Researcher: The target is a helix-turn-helix transcriptional regulator from Eubacteriales, possibly one domain of it: MEFNERLRYLIDCEEIKIKDLAPKLCLSASTLSNYTQGIREPDYDTLRRIADYFGVSIDYLLGHKSPVTDDERQLLALFRSFTPSQRRLLLEQAELLTHYKIKLDD

The starting nanobody, numbered sequentially, is: EVQLVESGGGLVQPGGSLTLSCAASGFIFSIYWMAWYRQAPGKKRELVAGINSRGGTHYMDSVKGRFTISRDNAKNSVYLQMNSLRAEDTAVYYCAAFEPADGPYPYWGQGTLVTVSS

A model of the two together, with the target as the first chain:
Amino acid sequence: MEFNERLRYLIDCEEIKIKDLAPKLCLSASTLSNYTQGIREPDYDTLRRIADYFGVSIDYLLGHKSPVTDDERQLLALFRSFTPSQRRLLLEQAELLTHYKIKLDD
Amino acid sequence: EVQLVESGGGLVQPGGSLTLSCAASGFIFSIYWMAWYRQAPGKKRELVAGINSRGGTHYMDSVKGRFTISRDNAKNSVYLQMNSLRAEDTAVYYCAAFEPADGPYPYWGQGTLVTVSS
């Protein structure tokens, strides 16, 4: 899947119109439309703004497979689904594990 | 272990309908984005439809209005309702699951064949 198709996927899933999205990315509507059609490709700064707006990685946008293990993927997916309070608790428990070489049932 | 198992493929006449199903296991289905891809002989694999974790959908232009993607998080399943089928829809259809922050294609199914022929 090419960059322009990934961008169209993101736009369609959020149900946002190009004319409304373009200013949020500091672009003209025609420039953003050219990206969705594969006529032009964004520069690095624009690519970062797109990733930030949609909450996706640059790796996703460029089709680059990350060397992340299945366990790492599951952990990150859980973390991202958590509220801020749940995330803080998880990080506190993980930090505790780094300080102990003992059974957790002590 | 992650598994995506497609079903519902078969032979159908032009203008007919099929429903494809994909049963998922081994990951937190409700937070993953799901998609259907297809690949015809001698062609590149192409995205047909996608559905994100919040229910937002995307369709390739040639299937808009004919195909509907849906998900049932209670059954860990994603579906593709295909109506008004055409010969050009003939392909192996693949279920895919991914988290966009991790990259483009973490998991694939084995595929189910759809043949549209009179």

Modeller: All structures and effects of swaps here are inferred from computational predictions, not measured.

Researcher: The first step is Ile31Val in the binder's CDR1, where isoleucine rests against target Ala77 and Ser81. What happens?

Modeller: Computed binding hardly moves, so Ile31 stays. Valine only grazes Ser81, which suggests that the fuller contact with this target helix contributes little.

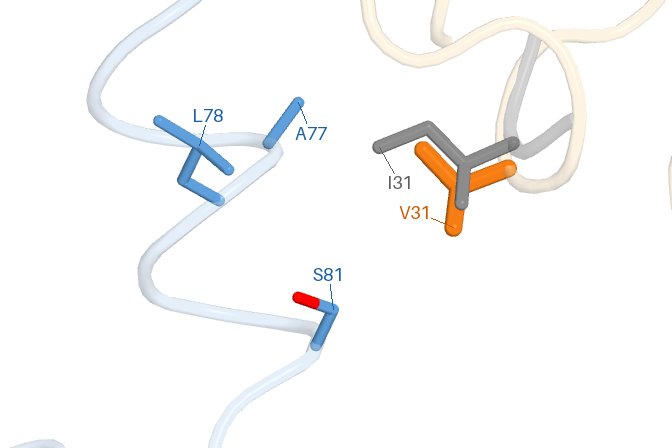
Ile31Val, with the old side chain gray, the new one orange, and target Ala77, Leu78 and Ser81 blue. Throughout, dashed lines are the polar contacts of just the one model drawn; only those that persist from model to model count as bonds in the text.

Researcher: What about Tyr59Thr in CDR2 together with Tyr105Gly in CDR3? The tyrosines brush target Asp12 and Met1, respectively.

Modeller: Predicted affinity is far lower, and the pair is dropped. No reliable bound arrangement emerges. The rings may support the binder's own structure, or glycine may loosen CDR3, but neither swap can be blamed alone.

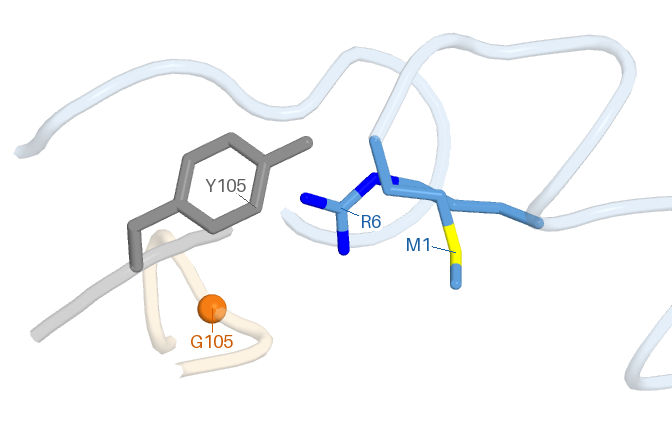
Tyr105Gly beside target Met1 and Arg6.

Researcher: Tyr32Gln replaces a CDR1 ring that lies against target Ala77. How does it fare?

Modeller: Computed binding is about level, and Tyr32 remains. Glutamine has no lasting target contact, while contacts elsewhere come and go. The ring seems dispensable.

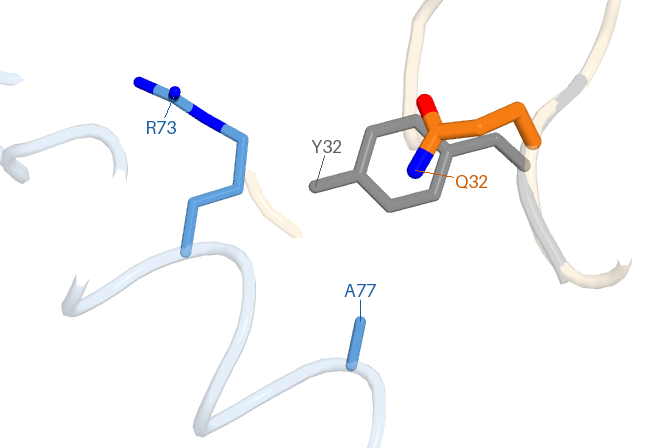
Tyr32Gln near target Arg73 and Ala77.

Researcher: In CDR3, Asp102 touches target Arg73 and forms a salt bridge with target Arg80. What does Asp102Leu do?

Modeller: It is predicted to strengthen binding and gives the best design so far. Leucine settles against target Leu76 and Ala77. The binder's backbone gains hydrogen bonds to target Tyr9, while binder Glu99 also loses its salt bridge to Arg80. Covering a nonpolar patch of helix probably outweighs those charge pairs, which must compete with water.

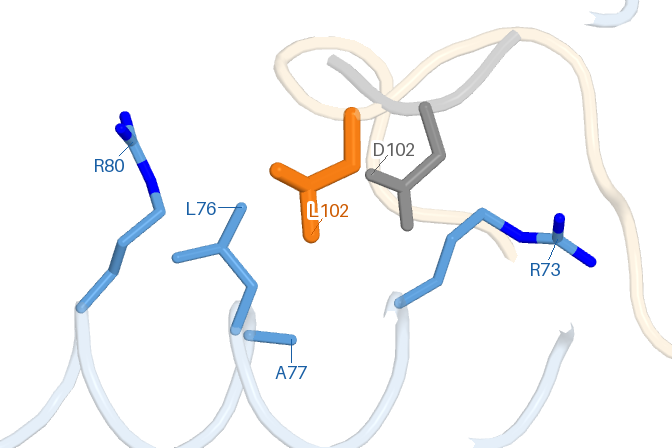
Asp102Leu with target Arg73, Leu76, Ala77 and Arg80.

Researcher: And Leu102Lys, replacing that leucine on target Leu76 and Ala77?

Modeller: Computed binding goes down sharply, so leucine is kept. The binder has no dependable placement. A positive charge likely suits neither the nonpolar patch nor the target arginines flanking it.

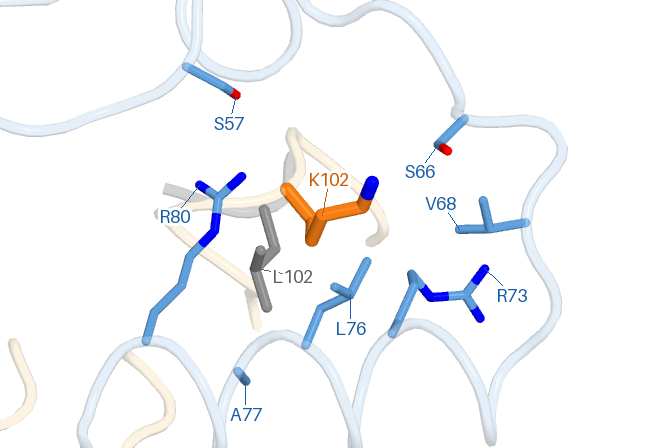
Leu102Lys among target residues including Arg73, Leu76, Ala77 and Arg80.

Researcher: Gly56 in CDR2 just reaches target Cys13. What comes of Gly56Tyr?

Modeller: Predicted affinity is much lower, and glycine stays. Tyrosine does contact target Cys13 and Glu15, so the contacts don't explain the loss. The loop may need a backbone shape that glycine adopts most easily.

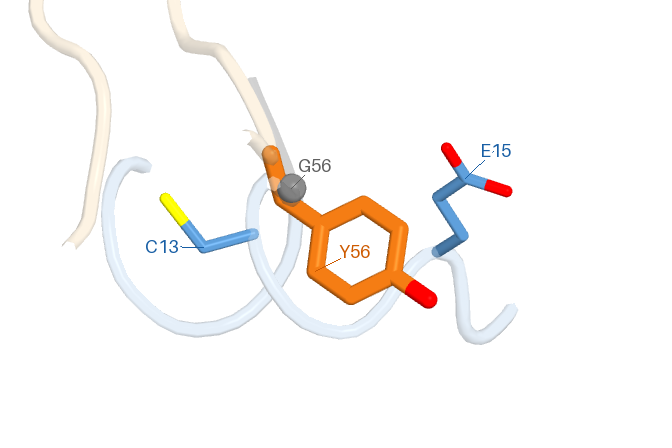
Gly56Tyr beside target Cys13 and Glu15.

Researcher: Gly50Ser changes another CDR2 glycine, this one in faint contact with target Tyr9. What is the result?

Modeller: It is predicted to weaken binding greatly and is set aside. The complex is too uncertain to read, but there may be no room for even a small side chain beside Tyr9.

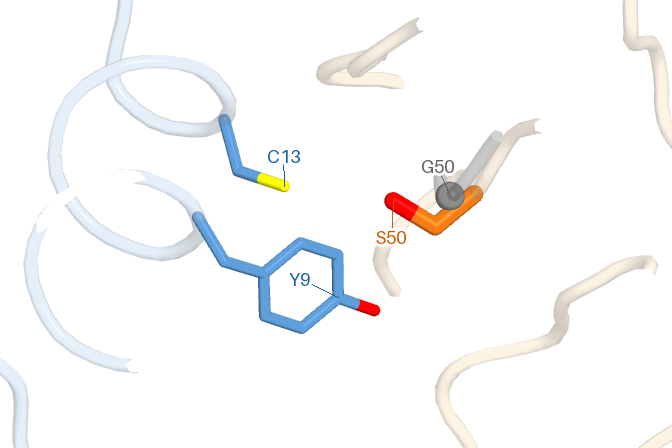
Gly50Ser near target Tyr9 and Cys13.

Researcher: In the best design so far, CDR3's Tyr105 leans on target Lys65. How does Tyr105Met compare?

Modeller: Predicted affinity is similar, so tyrosine stays. Methionine keeps the Lys65 contact, suggesting that it needs no aromatic ring.

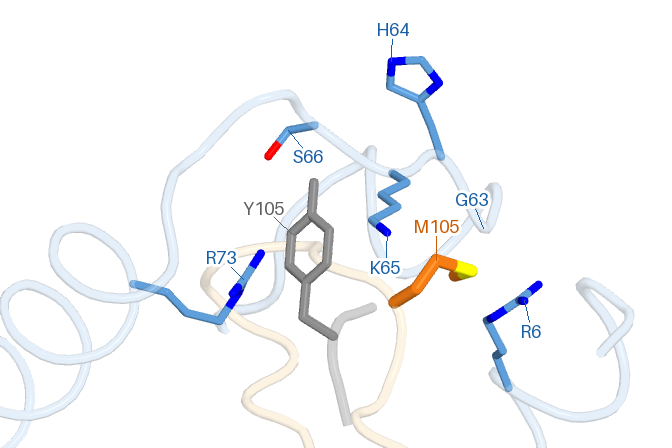
Tyr105Met with target His64, Lys65, Ser66 and nearby residues.

Researcher: Trp33 in CDR1 sits against target Tyr9 and Leu10. What does Trp33Asp do?

Modeller: Computed binding goes up, and Asp33 joins Leu102 in the best design so far. Aspartate touches Tyr9 and hydrogen-bonds to it, while binder Met34, Leu47 and Ile51 lose contacts with that tyrosine. Binder Tyr107 also gains a hydrogen bond to the backbone of target Asp70. A compact hydrogen-bond acceptor may suit Tyr9 better than a bulky ring does.

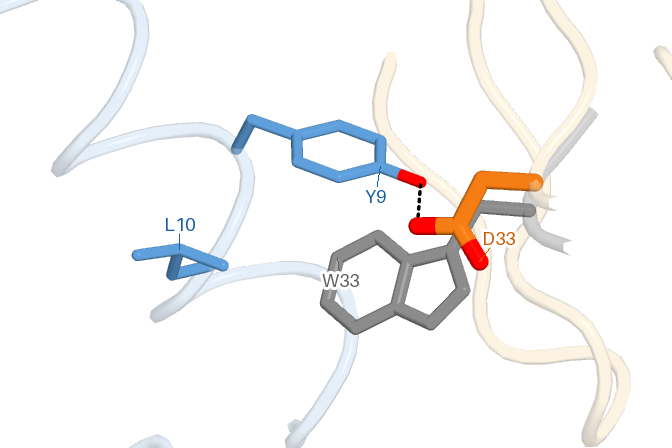
Trp33Asp beside target Tyr9 and Leu10.

Researcher: His58 in CDR2 lies along target Arg8, Tyr9 and Asp12, with a hydrogen bond to Asp12. What about His58Tyr?

Modeller: Computed binding holds steady, and histidine is retained. Tyrosine covers the same residues without the hydrogen bond, so that bond appears optional.

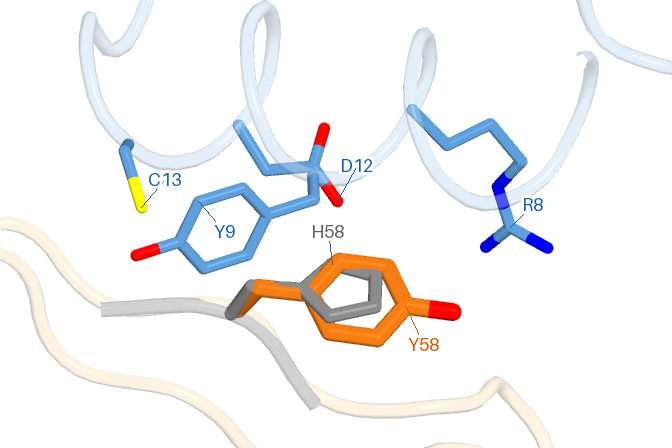
His58Tyr with target Arg8, Tyr9, Asp12 and Cys13.

Researcher: And His58Leu, replacing the same histidine on target Arg8, Tyr9 and Asp12?

Modeller: Predicted affinity is far lower, so His58 stays. No trustworthy pose is found. Since histidine and tyrosine both serve, this helix face probably favors a flat ring over a branched aliphatic side chain.

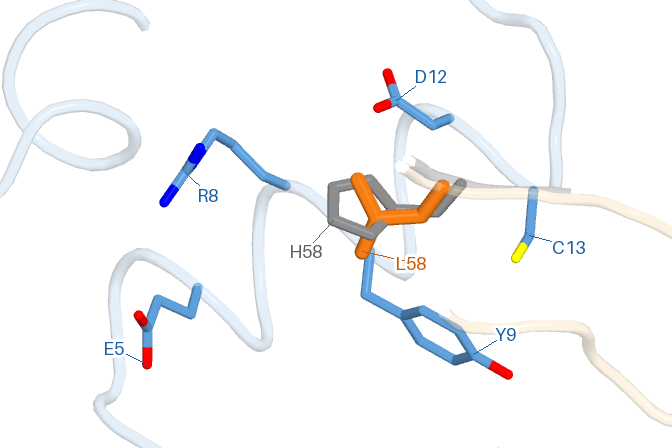
His58Leu near target Glu5, Arg8, Tyr9, Asp12 and Cys13.

Researcher: Ile31Tyr returns to the CDR1 isoleucine on target Ala77 and Ser81. What follows?

Modeller: There is little change in computed binding, and the swap isn't kept. Tyrosine meets only Ser81. With valine also tolerated, this position seems indifferent to size.

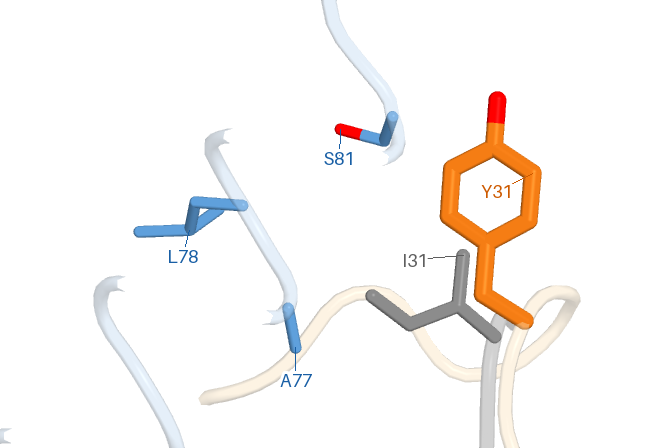
Ile31Tyr beside target Ala77, Leu78 and Ser81.

Researcher: Binder Tyr105 now only skims target Lys65. How does Tyr105Asn fare?

Modeller: Predicted affinity is about the same, leaving tyrosine in place. Asparagine contacts Lys65 and hydrogen-bonds to the backbone of target Ser66, while binder Tyr107 loses its bond to the backbone of target Asp70. These may offset each other, or the position may simply be permissive.

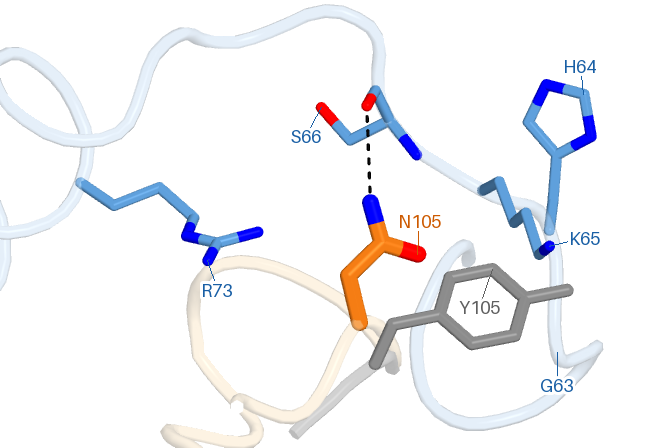
Tyr105Asn with target Gly63, His64, Lys65, Ser66 and Arg73.

Researcher: Pro100 in CDR3 nestles against target Val56 and Tyr60, and its backbone hydrogen-bonds with target Ser57. What does Pro100Asp do?

Modeller: Computed binding goes down steeply, so proline stays. Aspartate only brushes target Tyr60 and Arg80, the Ser57 bonds disappear, and binder Phe98 comes off target Tyr9. Proline likely supplies both a nonpolar surface and the rigidity that aligns the backbone.

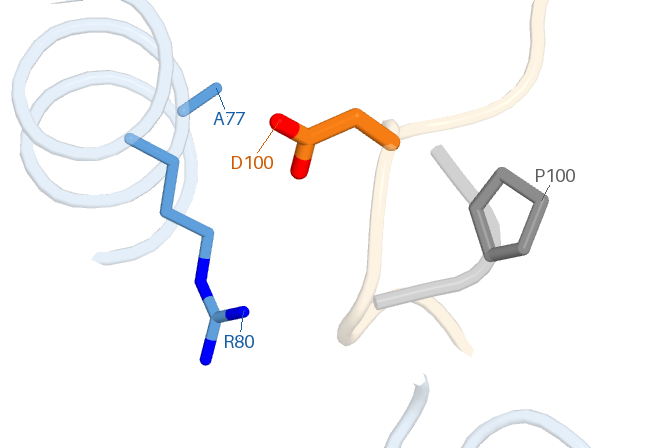
Pro100Asp near target Ala77 and Arg80, with the old binder laid onto the new pose.

Researcher: What about Phe98Ser? That CDR3 phenylalanine touches target Tyr9 and Tyr60.

Modeller: It is predicted to weaken binding and is dropped. Serine makes no persistent target contact, and new contacts along the target's Ala77 to Arg80 stretch don't compensate. A large nonpolar side chain is probably needed to reach both tyrosines.

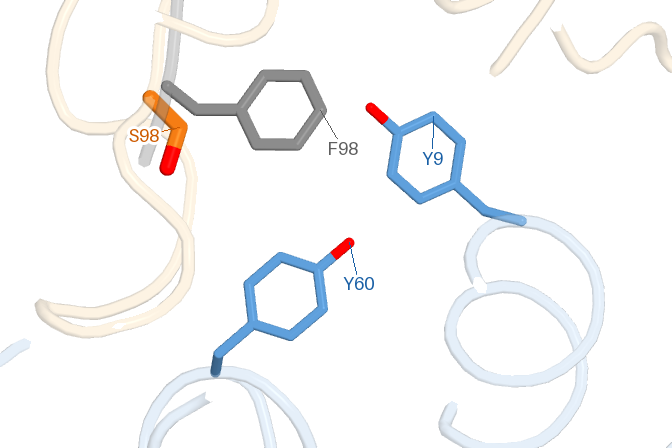
Phe98Ser beside target Tyr9 and Tyr60.

Researcher: Glu99Asn and Pro104Asp come together in CDR3. Glu99 has no stable target partner by now, and Pro104 rests on target Asp59, Gly63, His64 and Lys65. What happens?

Modeller: Predicted affinity is higher, and both enter the best design so far. Asp104 forms salt bridges with target Arg6 and Lys65, touches Gly63, and hydrogen-bonds to Lys65 through its backbone. Asn99 has no stable partner either. Binder Ala101 and Tyr105 gain hydrogen bonds, while CDR1 loses some contact. Charge pairing is a plausible reason for the gain, but this step cannot separate the two swaps.

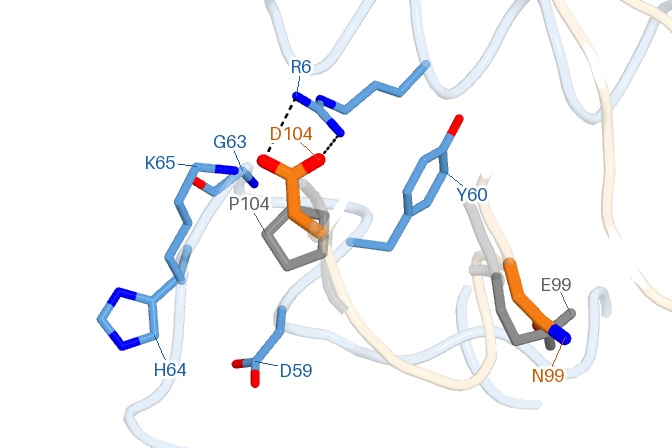
Pro104Asp and Glu99Asn with target residues including Arg6, Gly63 and Lys65.

Researcher: Gly56Val revisits the CDR2 glycine that grazes target Cys13. How does it compare?

Modeller: Computed binding goes down, and glycine remains. Like tyrosine, valine reaches target Cys13 and Glu15 without benefit. Both results fit a loop that prefers glycine's backbone freedom.

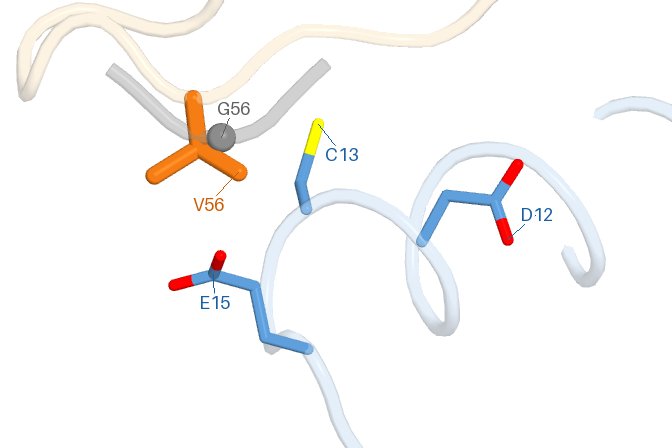
Gly56Val near target Asp12, Cys13 and Glu15.

Researcher: Ala101 in CDR3 hydrogen-bonds to target Arg80 through its backbone. What does Ala101Thr do?

Modeller: Predicted affinity is essentially unchanged, so alanine stays. Threonine keeps that bond and adds one from its side chain to Arg80, which may merely replace a bond to water.

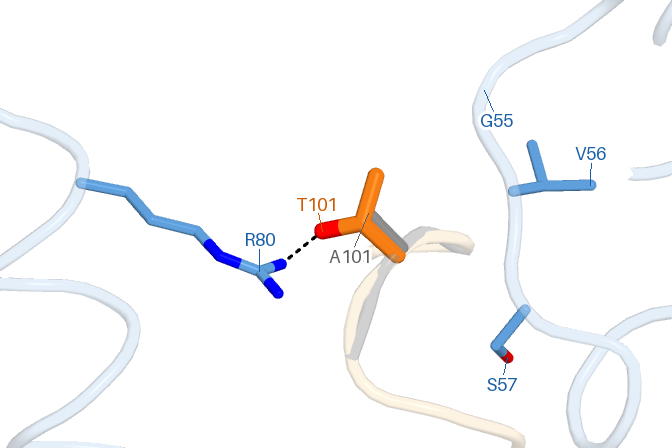
Ala101Thr with target Gly55, Val56, Ser57 and Arg80.

Researcher: Which design is best overall?

Modeller: The one carrying Trp33Asp, Glu99Asn, Asp102Leu and Pro104Asp. Its predicted affinity is far higher than the starting design's, and its interface is modelled with confidence. Its sequence is: EVQLVESGGGLVQPGGSLTLSCAASGFIFSIYDMAWYRQAPGKKRELVAGINSRGGTHYMDSVKGRFTISRDNAKNSVYLQMNSLRAEDTAVYYCAAFNPALGDYPYWGQGTLVTVSS

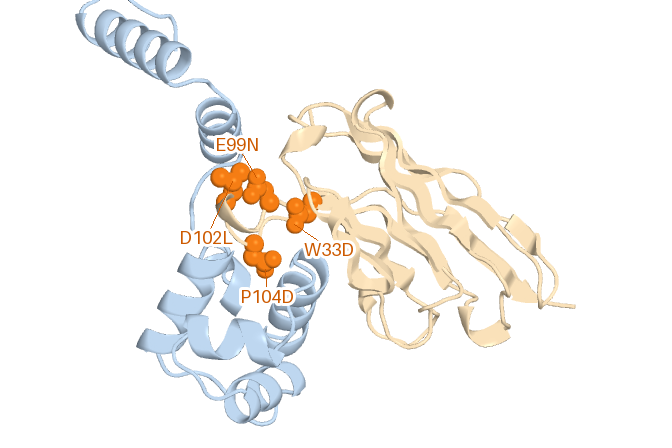
The whole final complex, with the target pale blue, the binder pale orange, and side chains that differ from the start as orange spheres.

Researcher: What does this target want from a binder?

Modeller: The predictions favor a CDR3 with nonpolar anchors: Phe98 against target Tyr9 and Tyr60, Pro100 against target Val56 and Tyr60 with its backbone bonded to Ser57, and Leu102 on target Leu76 and Ala77. They also favor Asp104 facing target Arg6 and Lys65, though it is seen only alongside binder Asn99. Around target Tyr9, they prefer a small acceptor such as aspartate at binder position 33, a flat ring at 58 and glycine at 50.

Binder positions 31, 32, 101 and 105 tolerate the single swaps tried, without predicted gain. The predictions argue against charge at 102, aspartate at 100, serine at 98, leucine at 58, side chains in place of Gly50 or Gly56, and Tyr59Thr combined with Tyr105Gly.